The binder covers a surface made mostly of loops on an outer membrane protein beta-barrel domain-containing protein from Sphingobacteriaceae. Hydrophobic side chains lie there among charged and polar ones.

Target sequence: MKKTIKLLTAASAIALLFSVTETKAQDSQAWRLGVGLNGGVGTKDPYGFVLGGDVKLQKDLAGPVSLTLASGFNHFFVKDEFKDTQNDLPYNVVPLKAGVKAFLSKNFYVSGELGAGFGTDDWSETSFVWSPSIGWAFTNGLDIGVKYEDYTKYDPTKQVALRIAYGFNLSK

Starting nanobody (VHH): QVQLQESGGGLVQAGGSLRLSCAASGSISGVYITTWYRQAPGKQREWVATMFRKGNTLYASSVEGRFTLSRDNAKNTVYLQMNSLKPEDTAVYYCNLERDSTDYWGQGTQVTVSS

Modelled complex:
């Protein structure tokens, strides 16, 4: 029940975000596609380095707000001290997240994402994920951000990560 | 209706051992996920260990190497073997079973470790 409610809430939020994108287009209402590389650290044992990649679709709205839809892959490496122990359990996850990016200045933004993380290992299950972040998006397409990401199904599957991405303006 | 019965708690001296049991009664059968949590007075509930459906395990760093999960599928029971107990392990231990996105909780068993 609680997991179904979390998934339905995430799906509803995603649907609401996409329904607002039907506003009439303006010059500032571009569609953008970003490809990102993520390097992070797990905030709890047994996880250390976290490596990932993502693809993020972005719809710029009127004003400083953009909607995002992202998916990708993250690998949580087990720290060396826990290898060959009962905690030697790497975590692999495919997130599907919807989010909002709000620019506080020309380049600086704050963002929040939420959605589902689909574990790809046979032991792992779908997790609710949420991720606040800040970042800098430059006119040349470079986007550099820092995020906290929490896959809530399991206690240790949390990270702080640096994202470096390049975005393409699809409306041009 | 499924009910969980936690047992095996008690008073033990530091360095001692206890084995907690989490047994499901009723119509629950098959493969499930078992998670142990603990809560000491005045502290937030903390995750202790999880056994996944395939038998893989994860442990909190505070208990790794000292606590071991095991499962008896014939009895629908998961055990938490607690060795080298410390006074810091004193808490009420709770078992959670999850199957088909449904969580079942026990009422807890007290573990007290004296110095």
């Amino acid at each position: 029940m609680k997991k179904t409610i979390k998934l339905l809430t995430a799906a509803s939020a995603i649907a609401l975000l996409f329904s607002v994108t039907e506003t009439k287009a303006q010059d500032s209402q571009a569609w953008r596609l970003g490809v990102g590389l993520n390097g992070g650290v797990g905030t709890k044992d047994p996880y250390g380095f976290v490596l990932g990649g993502d693809v993020k679709l972005q719809k710029d709205l009127a004003g400083p707000v953009s909607l995002t839809l992202a998916s990708g892959f993250n690998h949580f490496f087990v720290k060396d001290e826990f290898k060959d122990t009962q905690n030697d359990l790497p975590y692999n996850v495919v997130p599907l997240k919807a989010g909002v990016k709000a620019f506080l200045s020309k380049n600086f933004y704050v963002s929040g994402e939420l959605g589902a993380g689909f574990g790809t290992d046979d032991w792992s299950e779908t997790s609710f994920v949420w991720s606040p972040s800040i970042g800098w998006a430059f006119t040349n397409g470079l986007d550099i951000g820092v995020k906290y990401e929490d896959y809530t199904k399991y206690d240790p599957t949390k990270q702080v990560a640096l994202r470096i991405a390049y975005g393409f303006n699809l409306s041009k | 209706q499924v009910q969980l019965q936690e047992s095996g708690g008690g008073l033990v001296q530091a360095g001692g051992s206890l084995r907690l049991s989490c047994a499901a009664s009723g119509s629950i059968s098959g493969v499930y996920i078992t998670t142990w949590y603990r809560q000491a007075p005045g502290k937030q509930r903390e995750w202790v260990a999880t056994m996944f459906r395939k038998g893989n395990t994860l442990y909190a760093s505070s208990v790794e190497g000292r606590f071991t999960l095991s499962r008896d599928n014939a009895k629908n029971t998961v055990y938490l073997q607690m060795n080298s107990l410390k006074p810091e392990d004193t808490a009420v231990y709770y078992c959670n079973l999850e199957r088909d996105s449904t969580d079942y909780w026990g009422q807890g068993t007290q573990v007290t470790v004296s110095s």

Numbering runs sequentially along each chain and follows no antibody scheme. All structures and binding effects here are computed, not measured.

At the outset, the binder's CDR2 lies across target L89, W123 and Y154, with polar contacts to target Q86, N87 and E125. CDR1, CDR3 and the framework also touch the target. Each variant is built on the template, meaning the best design so far.

## Variant 1: T57L and Y59R

For T57L with Y59R, the model expects binding to fall sharply. In the template's CDR2, T57 hydrogen-bonds to the backbone of target Q86, while Y59 bonds to and rests against target Q86 and N87. Leucine lacks threonine's hydroxyl and arginine replaces a ring with a charge, so either could disturb this polar edge. The variant cannot be placed reliably, and the starting design remains the template.

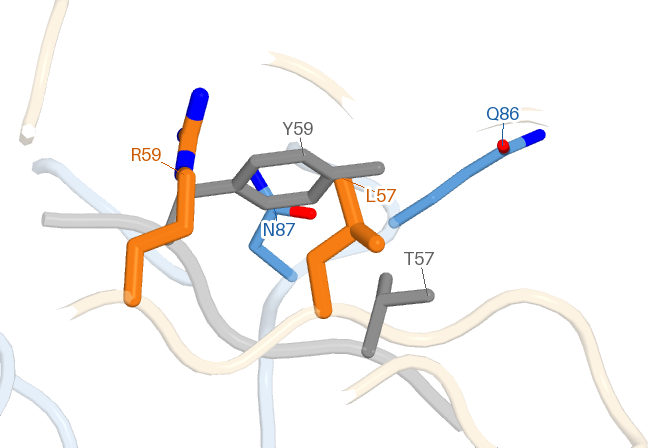
Y59R and T57L near target Q86 and N87, with old side chains gray, new ones orange and target residues blue. The close-ups each come from a single predicted structure, whose polar contacts are dashed; the text counts only contacts that most of the models share.

## Variant 2: L58G and Y59G

Once L58G and Y59G are introduced, the predicted interaction weakens greatly. Binder L58 normally sits against target P46, N87 and L89. The glycines remove both side chains and probably loosen the backbone that bonds to target N87. No dependable complex emerges.

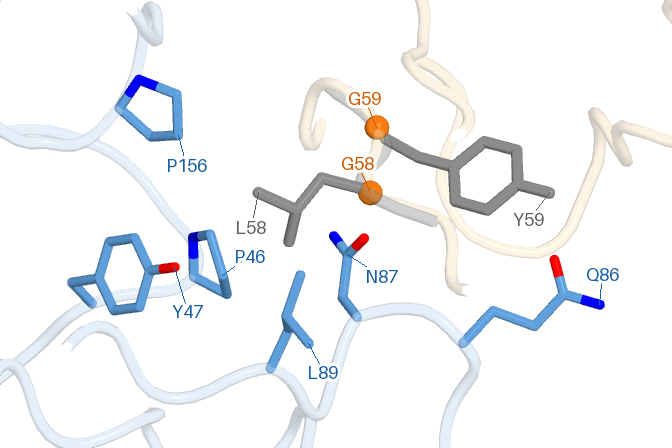
L58G and Y59G overlaid on the template's pose, near target P46, Q86, N87 and L89.

## Variant 3: R53G, Y59E and D103E

Following R53G, Y59E and D103E, the modelled complex shows severely impaired binding, and its geometry is uncertain. Glycine cannot form the salt bridge from CDR2's R53 to target E125, and glutamate replaces the ring beside target Q86. Binder D103, in CDR3, has no stable contact, making the CDR2 mutations the likelier causes.

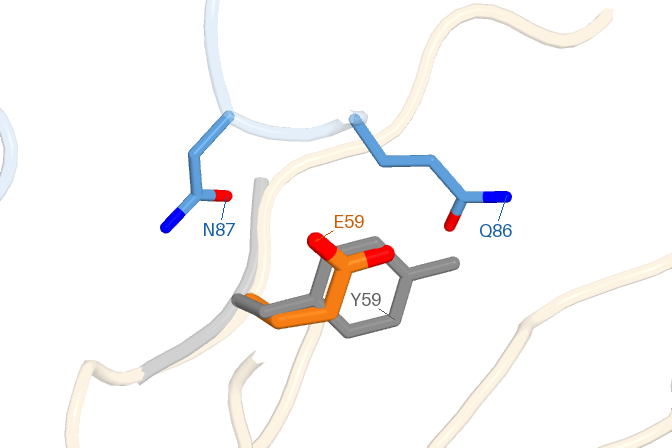
Y59E overlaid on the template's pose, beside target Q86 and N87.

## Variant 4: N56D, T57Y and S101T

Together, N56D, T57Y and S101T push predicted binding far downward. Binder N56 lies against target L89 and W123, where a carboxylate may be costly to bury, and tyrosine probably cannot reproduce T57's short reach to the target Q86 backbone. CDR3's S101 bonds to target M1 only through its backbone. With no reliable structure for the variant, the cause stays open.

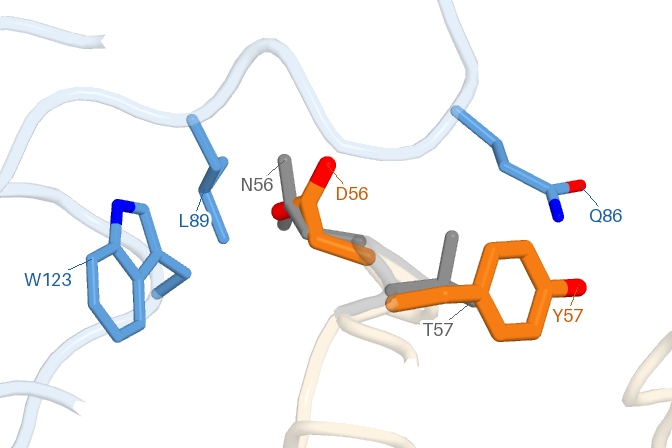
N56D and T57Y with target Q86, L89 and W123.

## Variant 5: K54A and L58F

The computed verdict on K54A with L58F is a large loss in affinity. Alanine removes the CDR2 lysine lying against acidic target D122, while phenylalanine may crowd the space between target P46 and L89. The model settles on no clear arrangement, and the two effects cannot be separated.

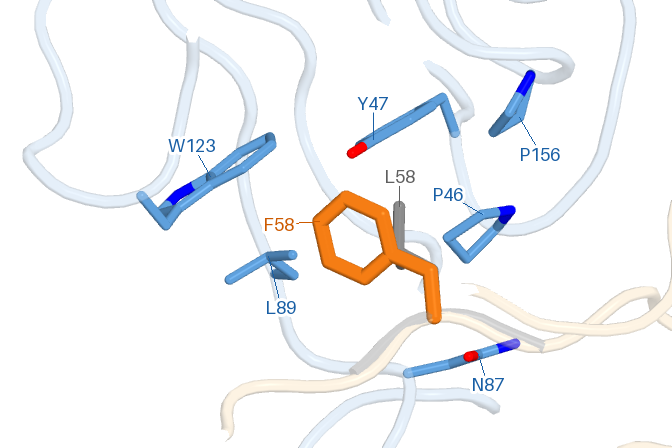
L58F overlaid on the template's pose, among target P46, N87, L89 and P156.

## Variant 6: G30S, I33L and E98D

The G30S, I33L and E98D variant looks, in the model, like a much worse binder than the template. In CDR1, G30 has no lasting contact and I33 touches target E125; in CDR3, E98 forms salt bridges with target K3 and K153. These conservative mutations leave the binder's placement uncertain, perhaps because aspartate falls short of the lysines or CDR1 changes shape.

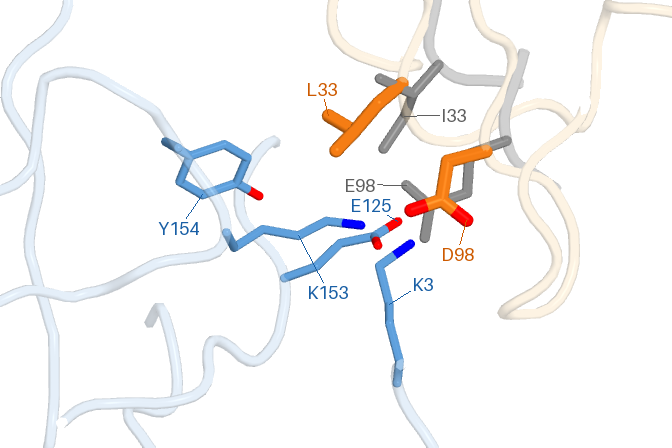
E98D and I33L overlaid on the template's pose, with target K3, E125, K153 and Y154.

## Variant 7: F52Y, L58F and Y59R

For F52Y, L58F and Y59R, the model expects binding to drop steeply and finds no convincing fit. CDR2's F52 rests on target L89, W123 and Y154, where an added hydroxyl may lack a partner. L58F and Y59R each recur from earlier losses, but neither is tested alone.

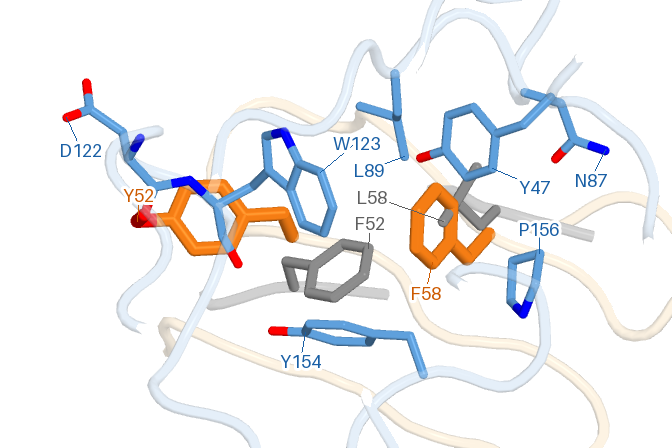
L58F and F52Y with target L89, W123, Y154 and P156.

## Variant 8: F52M, Y59V and S101W

Once F52M, Y59V and S101W are introduced, the predicted interaction strengthens. Binder M52 still meets target L89, W123 and Y154, and its flexible chain may fit them more closely. V59 loses tyrosine's hydrogen bond to target Q86 but still touches it and keeps the backbone bond to target N87, so the ring is dispensable here.

Binder W101 gives up the bond to target M1 and only grazes target T126 and F128. Elsewhere, binder L58 reaches target P156, and framework F67 gains a backbone hydrogen bond to target Q86. No single mutation can take the credit, and all three enter the template.

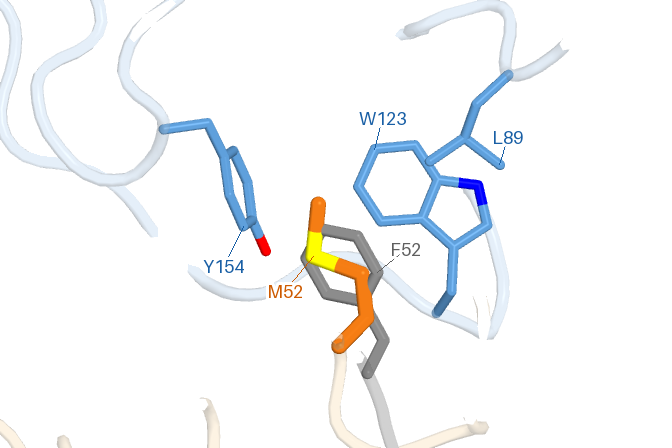
F52M with target L89, W123 and Y154.

## Variant 9: V59M and D100E

Following V59M and D100E, the modelled complex shows improved binding. Binder M59 keeps the backbone bond to target N87 and shifts its packing from target Q86 to N87. Binder T57 now leans on target Q86, and framework L69 takes over F67's backbone bond, while L58 and E98 lose packing against target N87 and K153, respectively.

CDR3 position 100 has no stable contact before or after, and these exchanges do not clearly explain the gain. Both mutations carry forward.

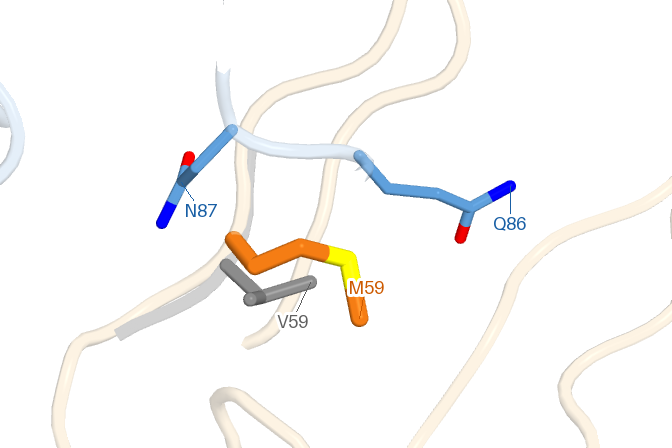
V59M beside target Q86 and N87.

## Variant 10: I33S and M52F

In combination, I33S and M52F push predicted binding downward. The small serine loses isoleucine's contact with target E125, while phenylalanine meets the same target residues as methionine. Lost CDR1 packing, a stiffer side chain at binder position 52, or both could be responsible. The template stands.

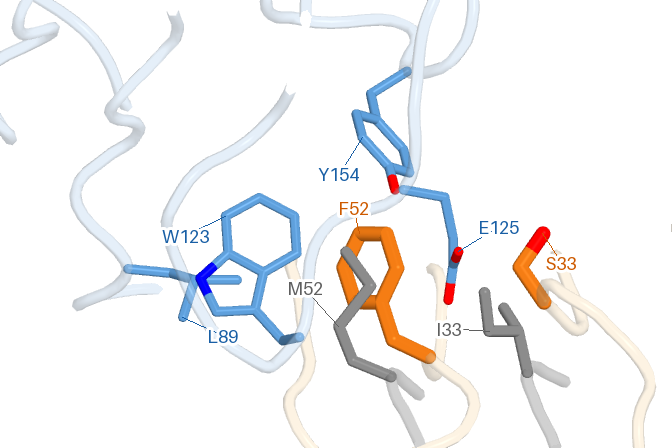
M52F and I33S with target L89, W123, E125 and Y154.

## Variant 11: T57L, L58W and M59S

The prediction for T57L, L58W and M59S is a large loss in affinity, with no trustworthy structure. Leucine again removes the hydroxyl facing target Q86, and serine offers target N87 less surface. Tryptophan may be too large for L58's place among target P46, L89 and P156.

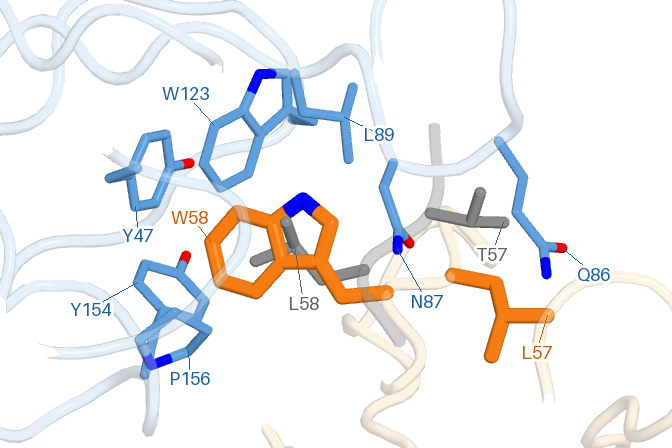
L58W and T57L with target Q86, N87, L89 and P156.

## Variant 12: I33Y and R53S

The I33Y and R53S variant is modelled as a far worse binder than the template. Binder Y33 gains a hydrogen bond to target E125 and touches target K153. However, S53 only brushes target W123 and E125, losing arginine's salt bridge and its bond to the target D122 backbone. Binder L69 also lets go of target Q86. The new neutral bond probably cannot make up for the lost charge pair.

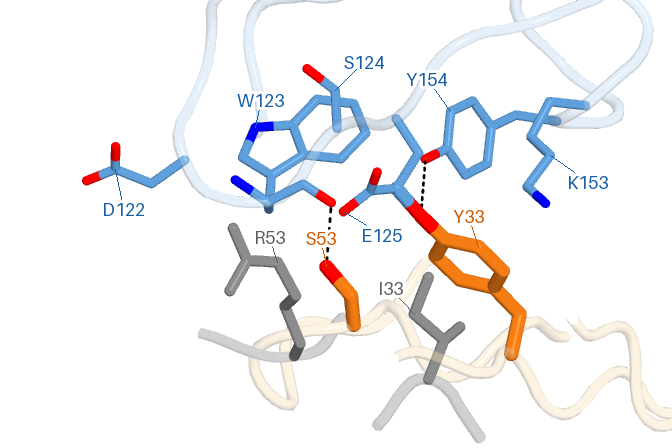
I33Y and R53S with target D122, W123, E125 and K153.

## Variant 13: M52F and E98N

For M52F with E98N, the model expects binding to fall a long way. Binder position 52 keeps its partners, but N98 offers target K153 only a hydrogen bond in place of a salt bridge. Contacts around target Q86 and N87 also shift. The loss exceeds that of variant 10, which shares M52F, suggesting that the charge matters.

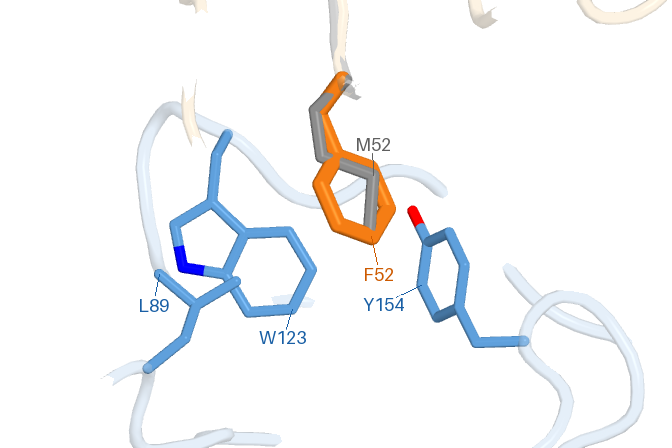
M52F with target L89, W123 and Y154, the template overlaid on the variant's pose.

## Variant 14: N56K and D103N

Once N56K and D103N are introduced, the computed interaction strengthens. Binder K56 stays against target L89 and W123, plausibly using its hydrocarbon stem, while N103, like the aspartate before it, has no lasting contact. Binder R53 gains a bond to the target S124 backbone, and I33 and E98 settle against target K153, although T57 loses packing on target Q86.

Both mutations make the binder more positive, which may suit the acidic target loop carrying D122 and E125. The pair joins the template.

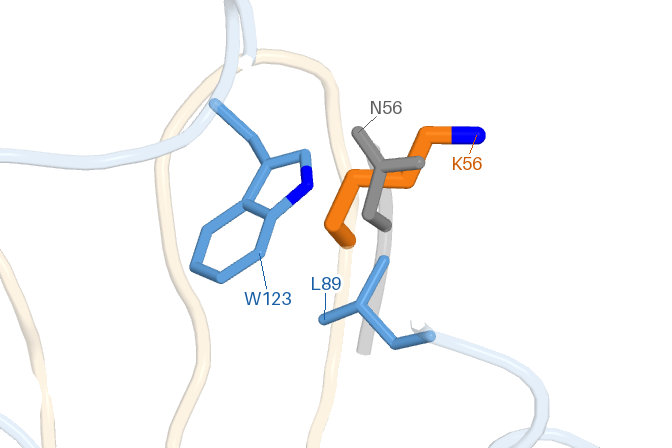
N56K beside target L89 and W123.

## Variant 15: K54A and L58A

Following K54A and L58A, the modelled complex shows greatly impaired binding and no well-defined arrangement. Alanine at binder position 58 probably leaves a gap among target P46, L89 and P156. As in variant 5, though, losing the lysine beside target D122 could also account for the result.

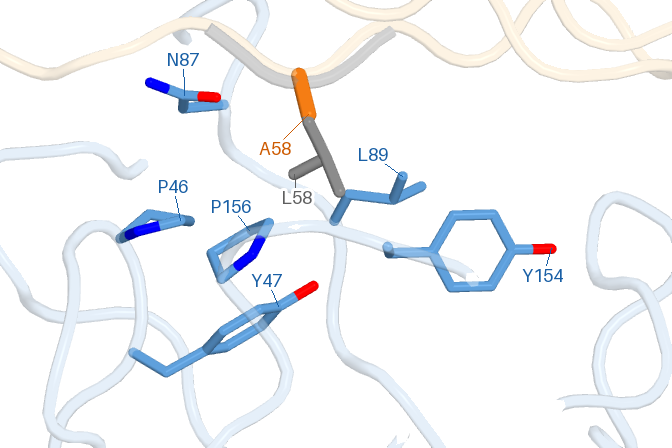
L58A overlaid on the template's pose, among target P46, L89 and P156.

## Variant 16: R53T and L58F

Jointly, R53T and L58F push expected binding steeply downward. Binder R53 pairs with target E125, lies against target W123 and bonds to the backbone of target D122 and S124. Threonine lacks the charge and reach for this, and phenylalanine may again crowd leucine's site. The variant's own contacts are too uncertain to read.

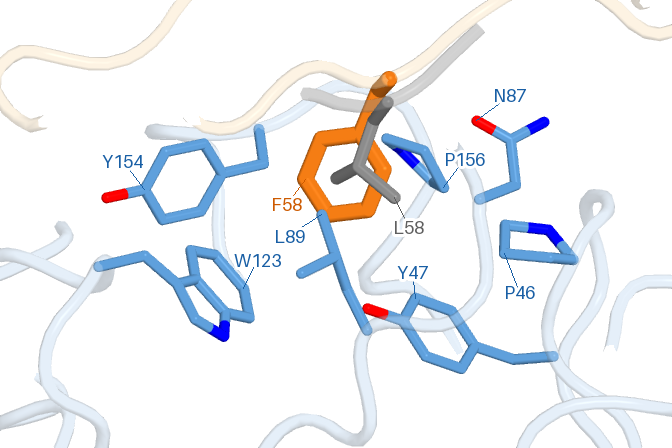
L58F with target P46, Y47, L89 and P156.

## Variant 17: K56W and M59L

The model's read on K56W with M59L is a large loss in affinity. Binder W56 still touches target L89 and W123, while L59 keeps the backbone bond to target N87 and meets target Q86. However, binder R53 loses its bonds to the backbone of target D122 and S124, and K54 leaves target D122. The bulky, uncharged indole may displace this part of CDR2. Neither mutation is kept.

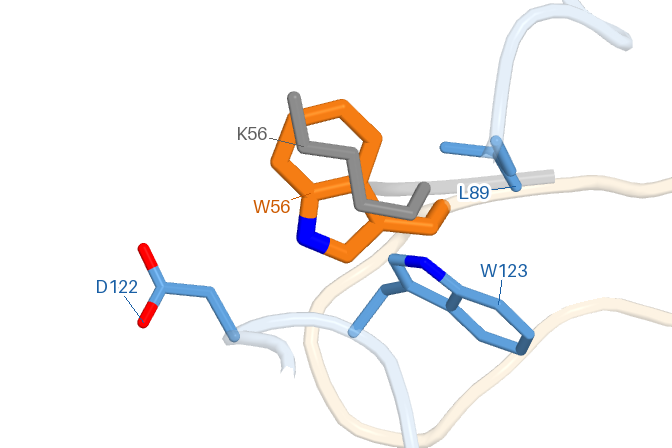
K56W with target L89, D122 and W123.

## The resulting design

Variant 14 is the best overall. It carries F52M, N56K, Y59M, D100E, S101W and D103N, and is predicted to bind far better than the starting design, with a confidently modelled interface.

Final sequence: QVQLQESGGGLVQAGGSLRLSCAASGSISGVYITTWYRQAPGKQREWVATMMRKGKTLMASSVEGRFTLSRDNAKNTVYLQMNSLKPEDTAVYYCNLEREWTNYWGQGTQVTVSS

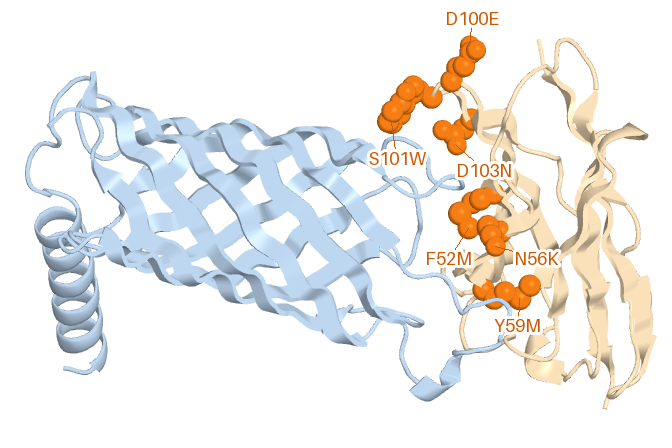
The final complex, with the target pale blue, the binder pale orange and side chains that differ from the start as orange spheres.

## What this target wants

The predictions favor an interface centered on CDR2, though every preference is inferred from combined mutations. Flexible side chains suit the patch around target L89 and W123: methionine at binder position 52 and lysine at 56. Binder position 58 favors a medium-sized leucine against target P46, L89 and P156.

Around that core, the model favors complementary charges, with binder R53 at target E125, K54 by target D122 and E98 at target K153. Binder I33 adds packing on target E125 and K153, and W101 ends up against target T126, S127 and K153.

Target Q86 and N87 call for hydrogen bonds, supplied by binder T57, E64 and the backbone of positions 59, 67 and 69. That backbone role may explain why position 59 accepts tyrosine, valine or methionine. Framework W47 and S61, never varied, extend the interface to target D155, P156 and D45.

The predictions argue against shrinking or enlarging binder L58, replacing T57 with a larger residue, neutralizing R53, K54 or E98, and placing aspartate or tryptophan at 56. Every variant that alters binder I33 or restores F52 is also predicted to lose ground.